The target is arsenate reductase, an enzyme that reduces arsenate to arsenite.

Target sequence: MALTLYWYPKCGTCRKAKRWLDEHGIEVQTVHLVDEPLTKEELARLHRQSGLPLKKFFNTSGMKYRELGLKDKLNGASEEEMLEWLASDGMLVKRPILTDGERVVVGFREQEYESFFAGRLSAER

Starting sequence of the 87-residue helical minibinder: GRVEELKREVERAYRVYERAIRAAPPSEYHRVYRAFAREATELHDAIDALADSDDPRTRRGAAEAMGLLYSLFDRGKALYEALVAAQ

In silico complex, binder last:
């Protein structure tokens, strides 16, 4: 299966995720969120596959989120409006995002990555 | 340490931006402001990576650096808006 990591290379959390993958011998295709922004259609697919509320896809501590005042606007927003915002600027997207085309992990926690790869890592024993 | 270095980088980024936008022709205001916003995002990400440090002093310092970044970003946004409105 092809693995994709949507990331921003200067983000420390993204570098931690990439390092974890490298240390475990896991190859990924990287997509730079700022230079190659996700489309609304791609975001909708990732959202459906993640099983998470769409609000979890927002980089809420980010500067663009602050600039647009989204904290005050998000509670009343439709999913269509949220997808439009996320597609408008990669700075709004929570990162990293890991996917195999069927499953999606948003952010980086070692335990979540371990669970994502559990069958693969166990097979090496 | 790294927290103090990032605080200095935040301050430098604002100073460079302020000089650049005040000297820029109005046609360049948006581009100069966007470059500042991009750099602010890079600094934000670097500071945020330190917020989960095992060292409590580093976590506290990261929080202080983030507060500084937000303050200077808000000031930079206000400056941009004032310059645009004056046109």
């Amino acid at each position: 299966m092809a693995l994709t990591l949507y990331w921003y290379p200067k983000c420390g959390t993204c570098r931690k995720a990439k390092r974890w993958l490298d240390e475990h011998g896991i190859e990924v295709q990287t997509v730079h969120l700022v230079d190659e922004p996700l489309t609304k259609e791609e975001l909708a697919r990732l959202h459906r596959q993640s099983g998470l509320p769409l609000k979890k896809f927002f980089n809420t501590s980010g500067m663009k989120y602050r600039e647009l005042g989204l904290k005050d606007k998000l509670n009343g927003a439709s999913e269509e409006e949220m997808l439009e915002w996320l597609a408008s600027d990669g700075m709004l997207v929570k990162r990293p995002i890991l996917t195999d085309g069927e499953r999606v992990v948003v952010g980086f926690r070692e335990q979540e990555y371990e669970s994502f790869f559990a069958g693969r890592l166990s097979a090496e024993r | 340490g790294r927290v103090e270095e990032l605080k200095r980088e935040v301050e430098r980024a604002y100073r460079v931006y302020e000089r650049a936008i005040r000297a820029a022709p109005p046609s360049e205001y948006h581009r100069v402001y966007r470059a500042f916003a991009r750099e602010a995002t890079e600094l934000h990400d670097a500071i945020d990576a330190l917020a989960d440090s095992d060292d409590p002093r580093t976590r506290r310092g990261a929080a202080e650096a983030m507060g500084l970044l937000y303050s200077l970003f808000d000031r930079g946004k206000a400056l941009y808006e004032a310059l645009v409105a004056a046109q």

The site on the target combines loops and helices, mainly from two stretches: Tyr8 to Lys16, and Ser61 to Gly69. The binder meets it with its second and third helices. All structures here are models, and the effect of each change on binding is computed rather than measured. Each mutant is made from and compared with the reference, the best design so far, which at first is the starting sequence.

## Mutant 1: Glu42Tyr

Glu42, on the binder's second helix, has no consistent contact with the target. Replacing it with tyrosine gives a large predicted loss, and the reference stands. The mutant cannot be placed reliably on the target, and the contacts do not explain why this position matters.

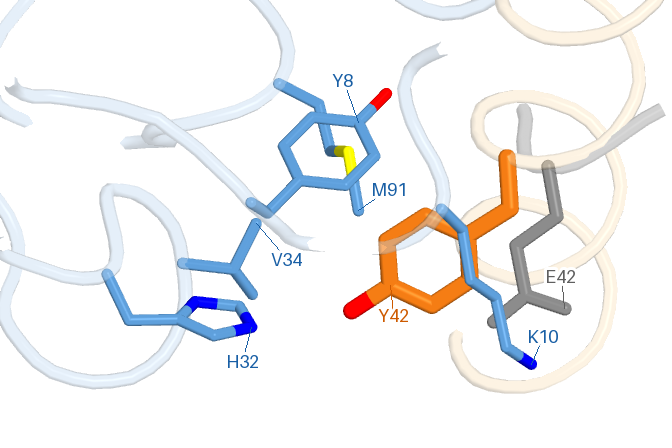
Glu42Tyr, with the old side chain in gray, the new one in orange, and target residues Tyr8, Lys10, His32, Val34 and Met91 in blue. These views use one predicted model apiece and draw its polar contacts as dashes; the text follows the consensus of the predictions, so the two can differ.

## Mutant 2: Asp52His

Further along the second helix, histidine replaces Asp52, which only grazes the target's Lys16. Predicted affinity rises sharply, and this mutant becomes the reference. His52 lies against target Gly12 and Lys16 and forms a hydrogen bond with Thr13, while the binder's Asp45 gains contact with target Lys10. The imidazole ring probably suits this spot because it offers both a flat packing surface and nitrogens for hydrogen bonding.

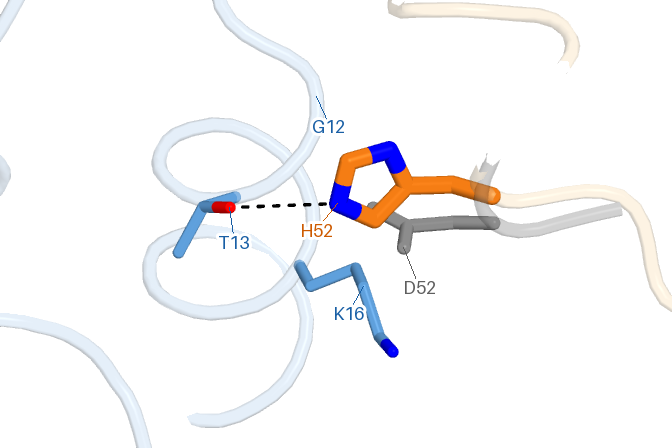
Asp52His beside target Gly12, Thr13 and Lys16, with the old binder laid onto the new pose.

## Mutant 3: Arg34Lys

Arg34, also on the second helix, forms a salt bridge with target Glu67 but sits near the positive charge of target Lys64. With lysine here, the binder is predicted to bind more tightly, and the change is carried forward. Lys34 has the same two neighbors, and the binder's Phe73 gains contact with target Arg66. The smaller charged group may let the surfaces settle together more closely.

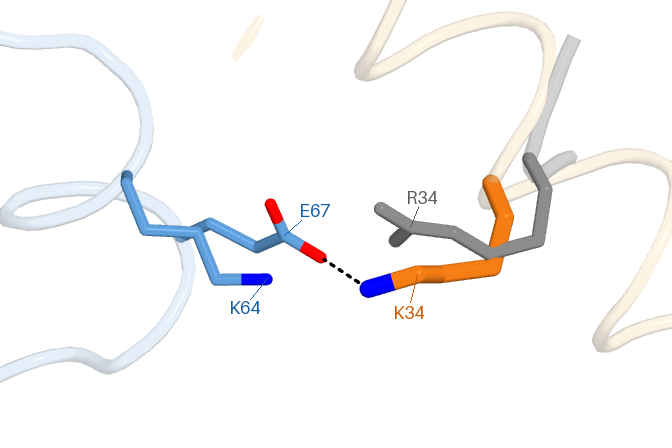
Arg34Lys with target residues Lys64 and Glu67.

## Mutant 4: Asp45Pro

Proline takes the place of Asp45, a second-helix residue that hydrogen-bonds to target Tyr8 and rests against both Tyr8 and Lys10. The mutant comes out far behind in the prediction. Pro45 retains only the Lys10 contact, and the binder's Lys77 loses touch with target Glu67. Proline cannot supply the side-chain hydrogen bond, and lacking a backbone NH, it probably distorts the helix as well.

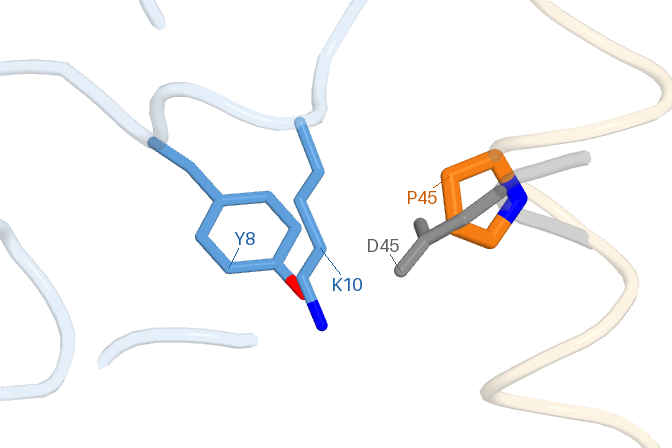
Asp45Pro with target residues Tyr8 and Lys10.

## Mutant 5: Phe73Gln

On the binder's third helix, Phe73 nestles against target Met63, Arg66 and Glu67. When it becomes glutamine, predicted affinity falls steeply. No dependable model of the complex emerges. A flexible polar amide is probably a poor substitute for a ring that covers methionine and the hydrocarbon portions of charged side chains.

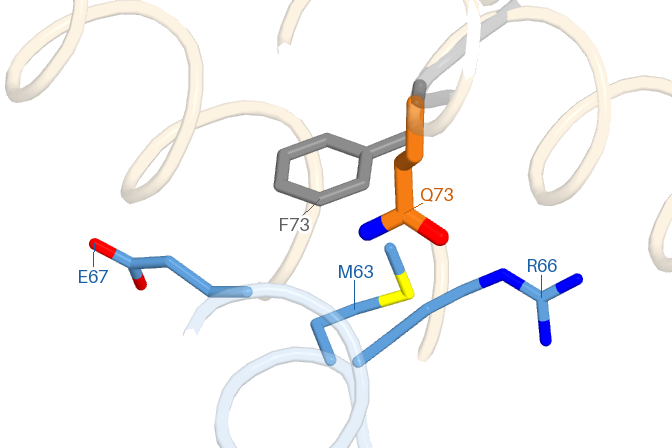
Phe73Gln laid onto the earlier design's pose, with target Met63, Arg66 and Glu67.

## Mutant 6: His52Asp

This change returns aspartate to binder position 52, where histidine touches target Gly12 and Lys16 and hydrogen-bonds to Thr13. The predicted effect is strongly negative, so histidine stays. Asp52 contacts Lys16 and forms a salt bridge with it, but leaves Gly12 and Thr13 unattended. An ion pair, which must compete with water, appears to be worth less here than the fit of the ring.

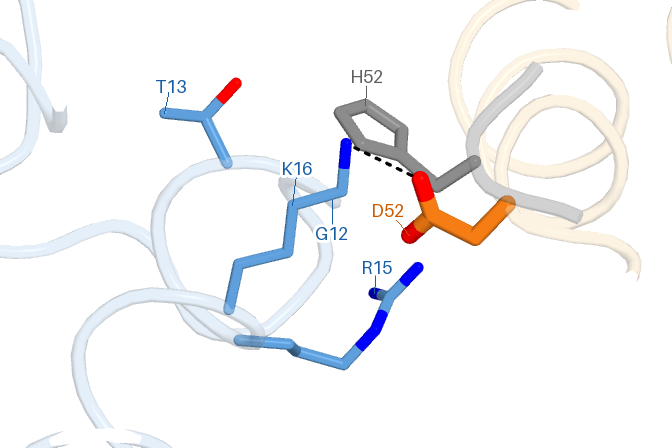
His52Asp with target residues Gly12, Thr13, Arg15 and Lys16.

## Mutant 7: Phe73Asn

Asparagine replaces the binder's Phe73, the ring lying against target Met63, Arg66 and Glu67. The result is a large predicted loss. The bound arrangement is uncertain, but asparagine is polar like glutamine and shorter still, so it presumably leaves the same nonpolar surface poorly covered.

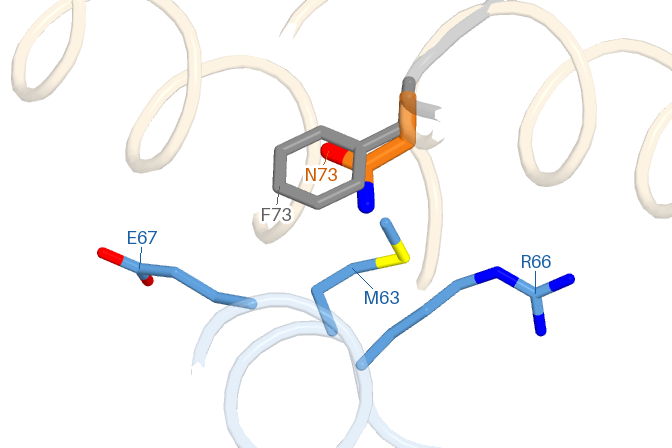
Phe73Asn laid onto the earlier design's pose, with target Met63, Arg66 and Glu67.

## Mutant 8: Asp48Leu

Asp48, on the second helix, hydrogen-bonds to the backbone of target Gly12. The leucine mutant is predicted to bind much more weakly. Its position on the target is unresolved. Leucine's side chain cannot accept a hydrogen bond, and it may also crowd a polar stretch of backbone that needs a partner.

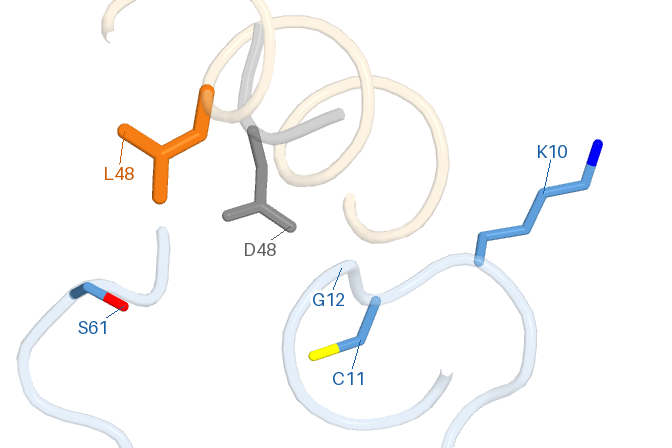
Asp48Leu with target residues Lys10, Cys11, Gly12 and Ser61.

## Mutant 9: Asp74Glu

The third helix carries Asp74, which forms a salt bridge with target Arg66. Glutamate keeps the charge and adds one methylene group. Predicted affinity drops a long way, and the model settles on no trustworthy binding mode. Since the charge is unchanged, the likely issue is geometry: the longer side chain may put its carboxylate in an awkward place for the arginine.

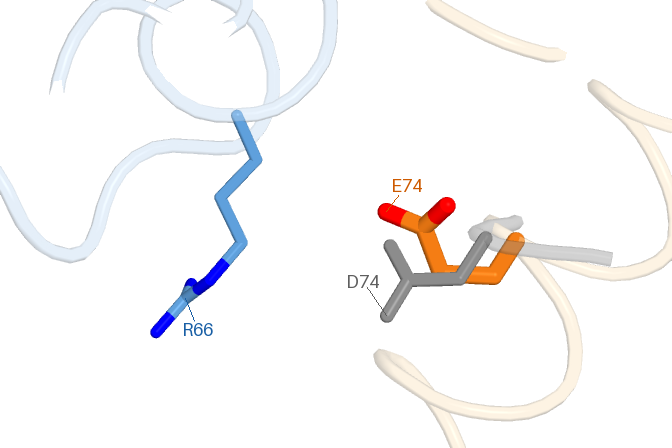
Asp74Glu with target residue Arg66.

## Mutant 10: Tyr70Asp

One turn earlier on the third helix, Tyr70 hydrogen-bonds to the backbone of target Ser61 and leans on Met63 and Arg66. Changing it to aspartate has a strongly negative predicted effect. The new contacts cannot be assigned with confidence. Aspartate is probably too short to reach the backbone and too polar to replace the ring, whatever attraction it has for Arg66.

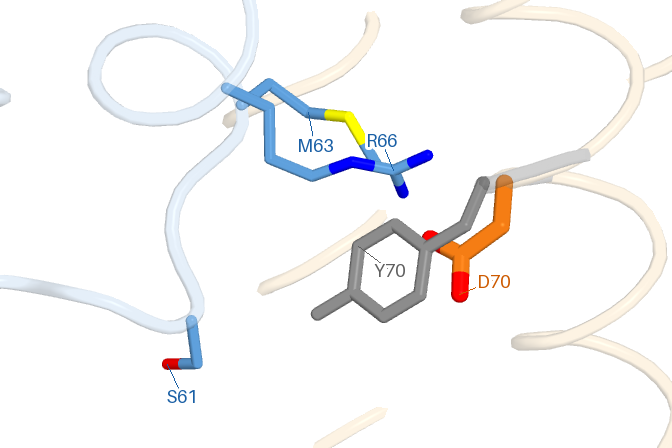
Tyr70Asp with target residues Ser61, Met63 and Arg66.

## Mutant 11: Lys34Leu

Leucine replaces the binder's Lys34, which pairs with target Glu67 while lying close to the like charge of target Lys64. This mutant falls far behind the reference in the prediction and has no well-defined placement. Removing the charge eliminates attraction and repulsion together, and the result suggests that the salt bridge, which both lysine and arginine provide, matters more.

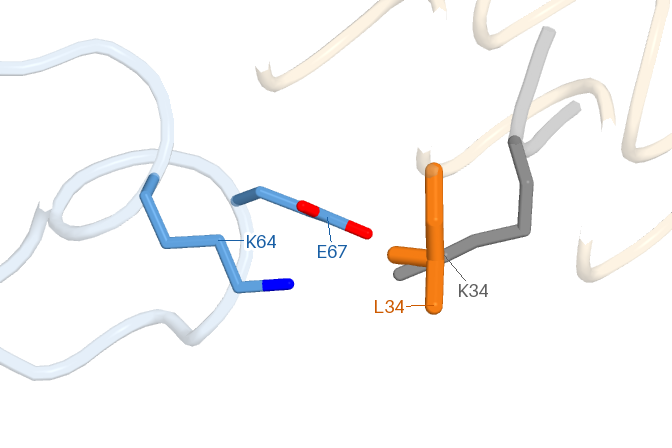
Lys34Leu with target residues Lys64 and Glu67.

## Mutant 12: Asp45Ser

The binder's Asp45, hydrogen-bonded to target Tyr8 and in contact with Lys10, becomes serine. The mutant is predicted to bind more weakly. Ser45 only brushes Tyr8, apparently too short to preserve the aspartate's interactions. The loss is milder than with proline, which fits the idea that both forfeit the hydrogen bond while proline also strains the helix.

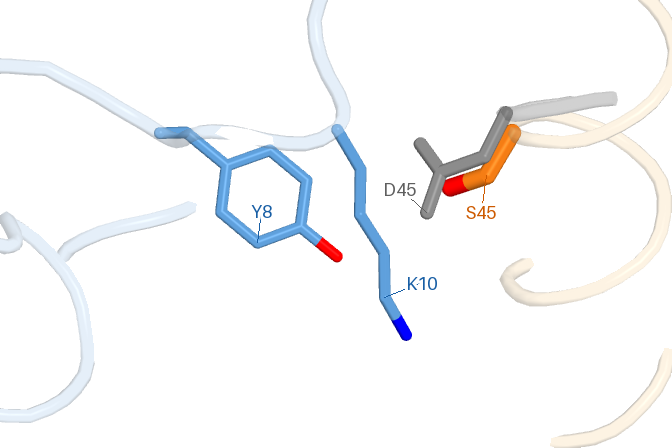
Asp45Ser with target residues Tyr8 and Lys10.

## Mutant 13: Tyr33Phe

Tyr33, on the second helix, makes only glancing contact with target Glu67, and the change to phenylalanine removes its hydroxyl. There is a predicted gain, and the mutant becomes the reference. Phe33 now rests against Glu67. Without a hydroxyl that needs water or a bonding partner, the ring may approach the glutamate's hydrocarbon stem more easily.

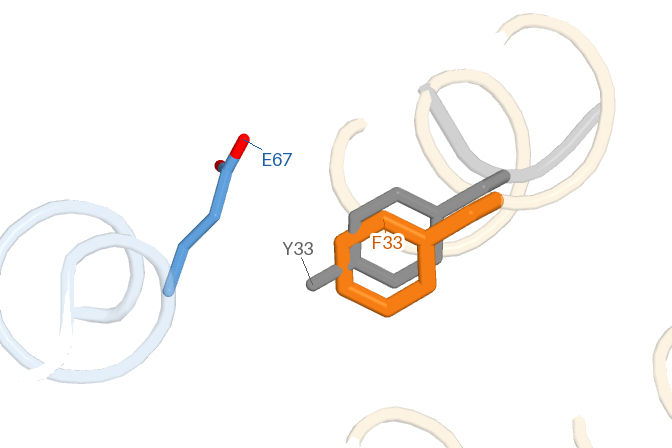
Tyr33Phe with target residue Glu67.

## Mutant 14: Gly1Ser

Serine replaces Gly1, in the loop at the binder's amino terminus, which has no lasting contact with the target. Predicted affinity is essentially unchanged, and the reference keeps glycine. Ser1 finds no steady partner either, as expected for a residue remote from the interface.

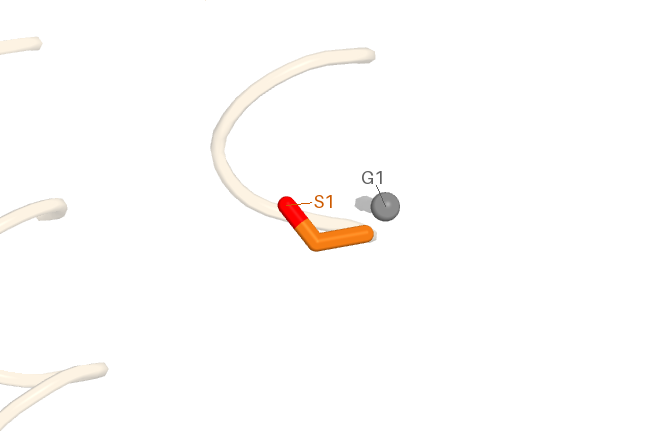
Gly1Ser, with no target residue close enough to be drawn.

## Mutant 15: Phe73Tyr

Tyrosine adds a hydroxyl to the binder's Phe73, whose ring touches target Met63, Arg66 and Glu67. The predicted loss is large, and the complex can no longer be modelled with confidence. The hydroxyl may lack room or be buried without a partner. Taken with glutamine and asparagine, this suggests that the position needs both a close fit and a nonpolar side chain.

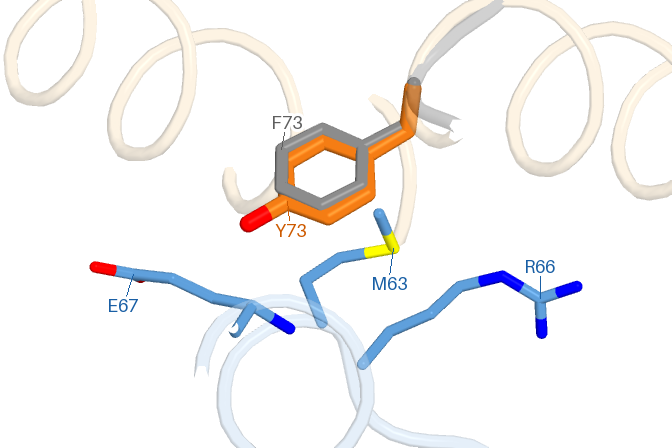
Phe73Tyr laid onto the earlier design's pose, with target Met63, Arg66 and Glu67.

## Mutant 16: Asp48Gly

Glycine removes the side chain of the binder's Asp48, which hydrogen-bonds to the backbone of target Gly12. Predicted affinity falls, and the change is not kept. Gly48 has no stable contact with the target, although the binder's His52 gains a hydrogen bond to the backbone of target Thr13. Losing the carboxylate probably hurts with both glycine and leucine, and leucine's bulk may account for its greater penalty.

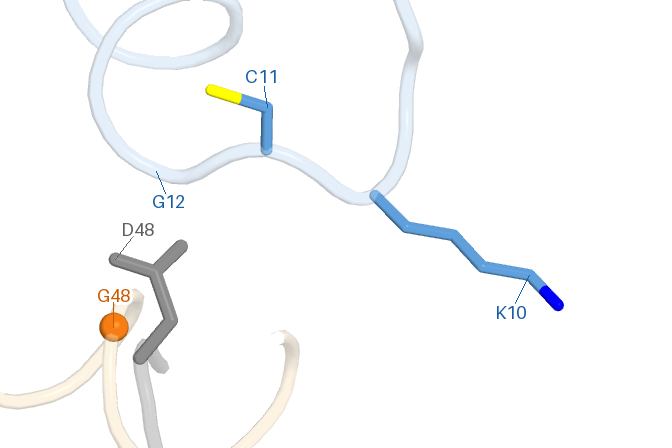
Asp48Gly with target residues Lys10, Cys11 and Gly12.

## The resulting design

The best design of the series is mutant 13, which combines Asp52His, Arg34Lys and Tyr33Phe. It is predicted to bind far more tightly than the starting binder, and its interface is modelled with confidence.

Final sequence: GRVEELKREVERAYRVYERAIRAAPPSEYHRVFKAFAREATELHDAIDALAHSDDPRTRRGAAEAMGLLYSLFDRGKALYEALVAAQ

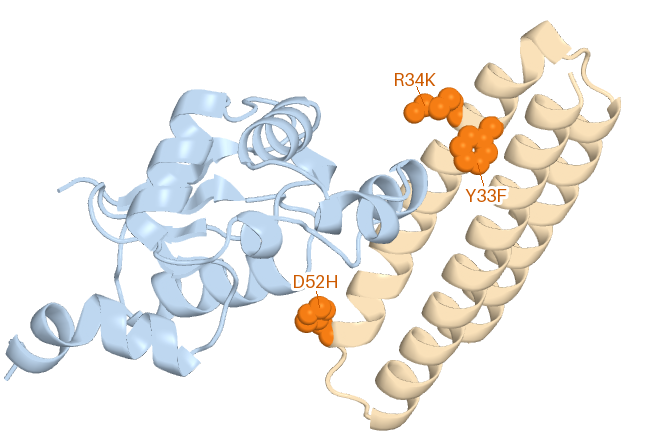
The whole final complex, with the target in pale blue, the binder in pale orange, and the side chains that differ from the start as orange spheres.

## What the predictions favor

Around target Met63, the predictions favor nonpolar cover from the binder's third helix: phenylalanine at 73, and at 70 a tyrosine that also reaches the backbone of target Ser61. The binder's Leu69 and His44 share this patch, though neither is varied here. Beside it, target Arg66 is better served by aspartate than glutamate at binder position 74. Target Glu67 favors a positive charge at binder position 34, lysine ahead of arginine, and a ring without a hydroxyl at 33.

Along the target's Tyr8 to Lys16 stretch, the predictions favor aspartates at binder positions 45 and 48, which hydrogen-bond to target Tyr8 and the Gly12 backbone respectively. Histidine at binder position 52 gives the largest predicted gain. Its packing against target Gly12 and Lys16 persists in the final model, whereas its hydrogen bond to Thr13 appears only in some models.

The changes to avoid in the binder are polar groups at 73, a short acid at 70, extra length at 74, loss of the charge at 34, and loss of either aspartate at 45 or 48, especially to proline at 45 or leucine at 48. Tyrosine at 42 is also strongly disfavored, so a position without steady target contacts is not necessarily free to vary.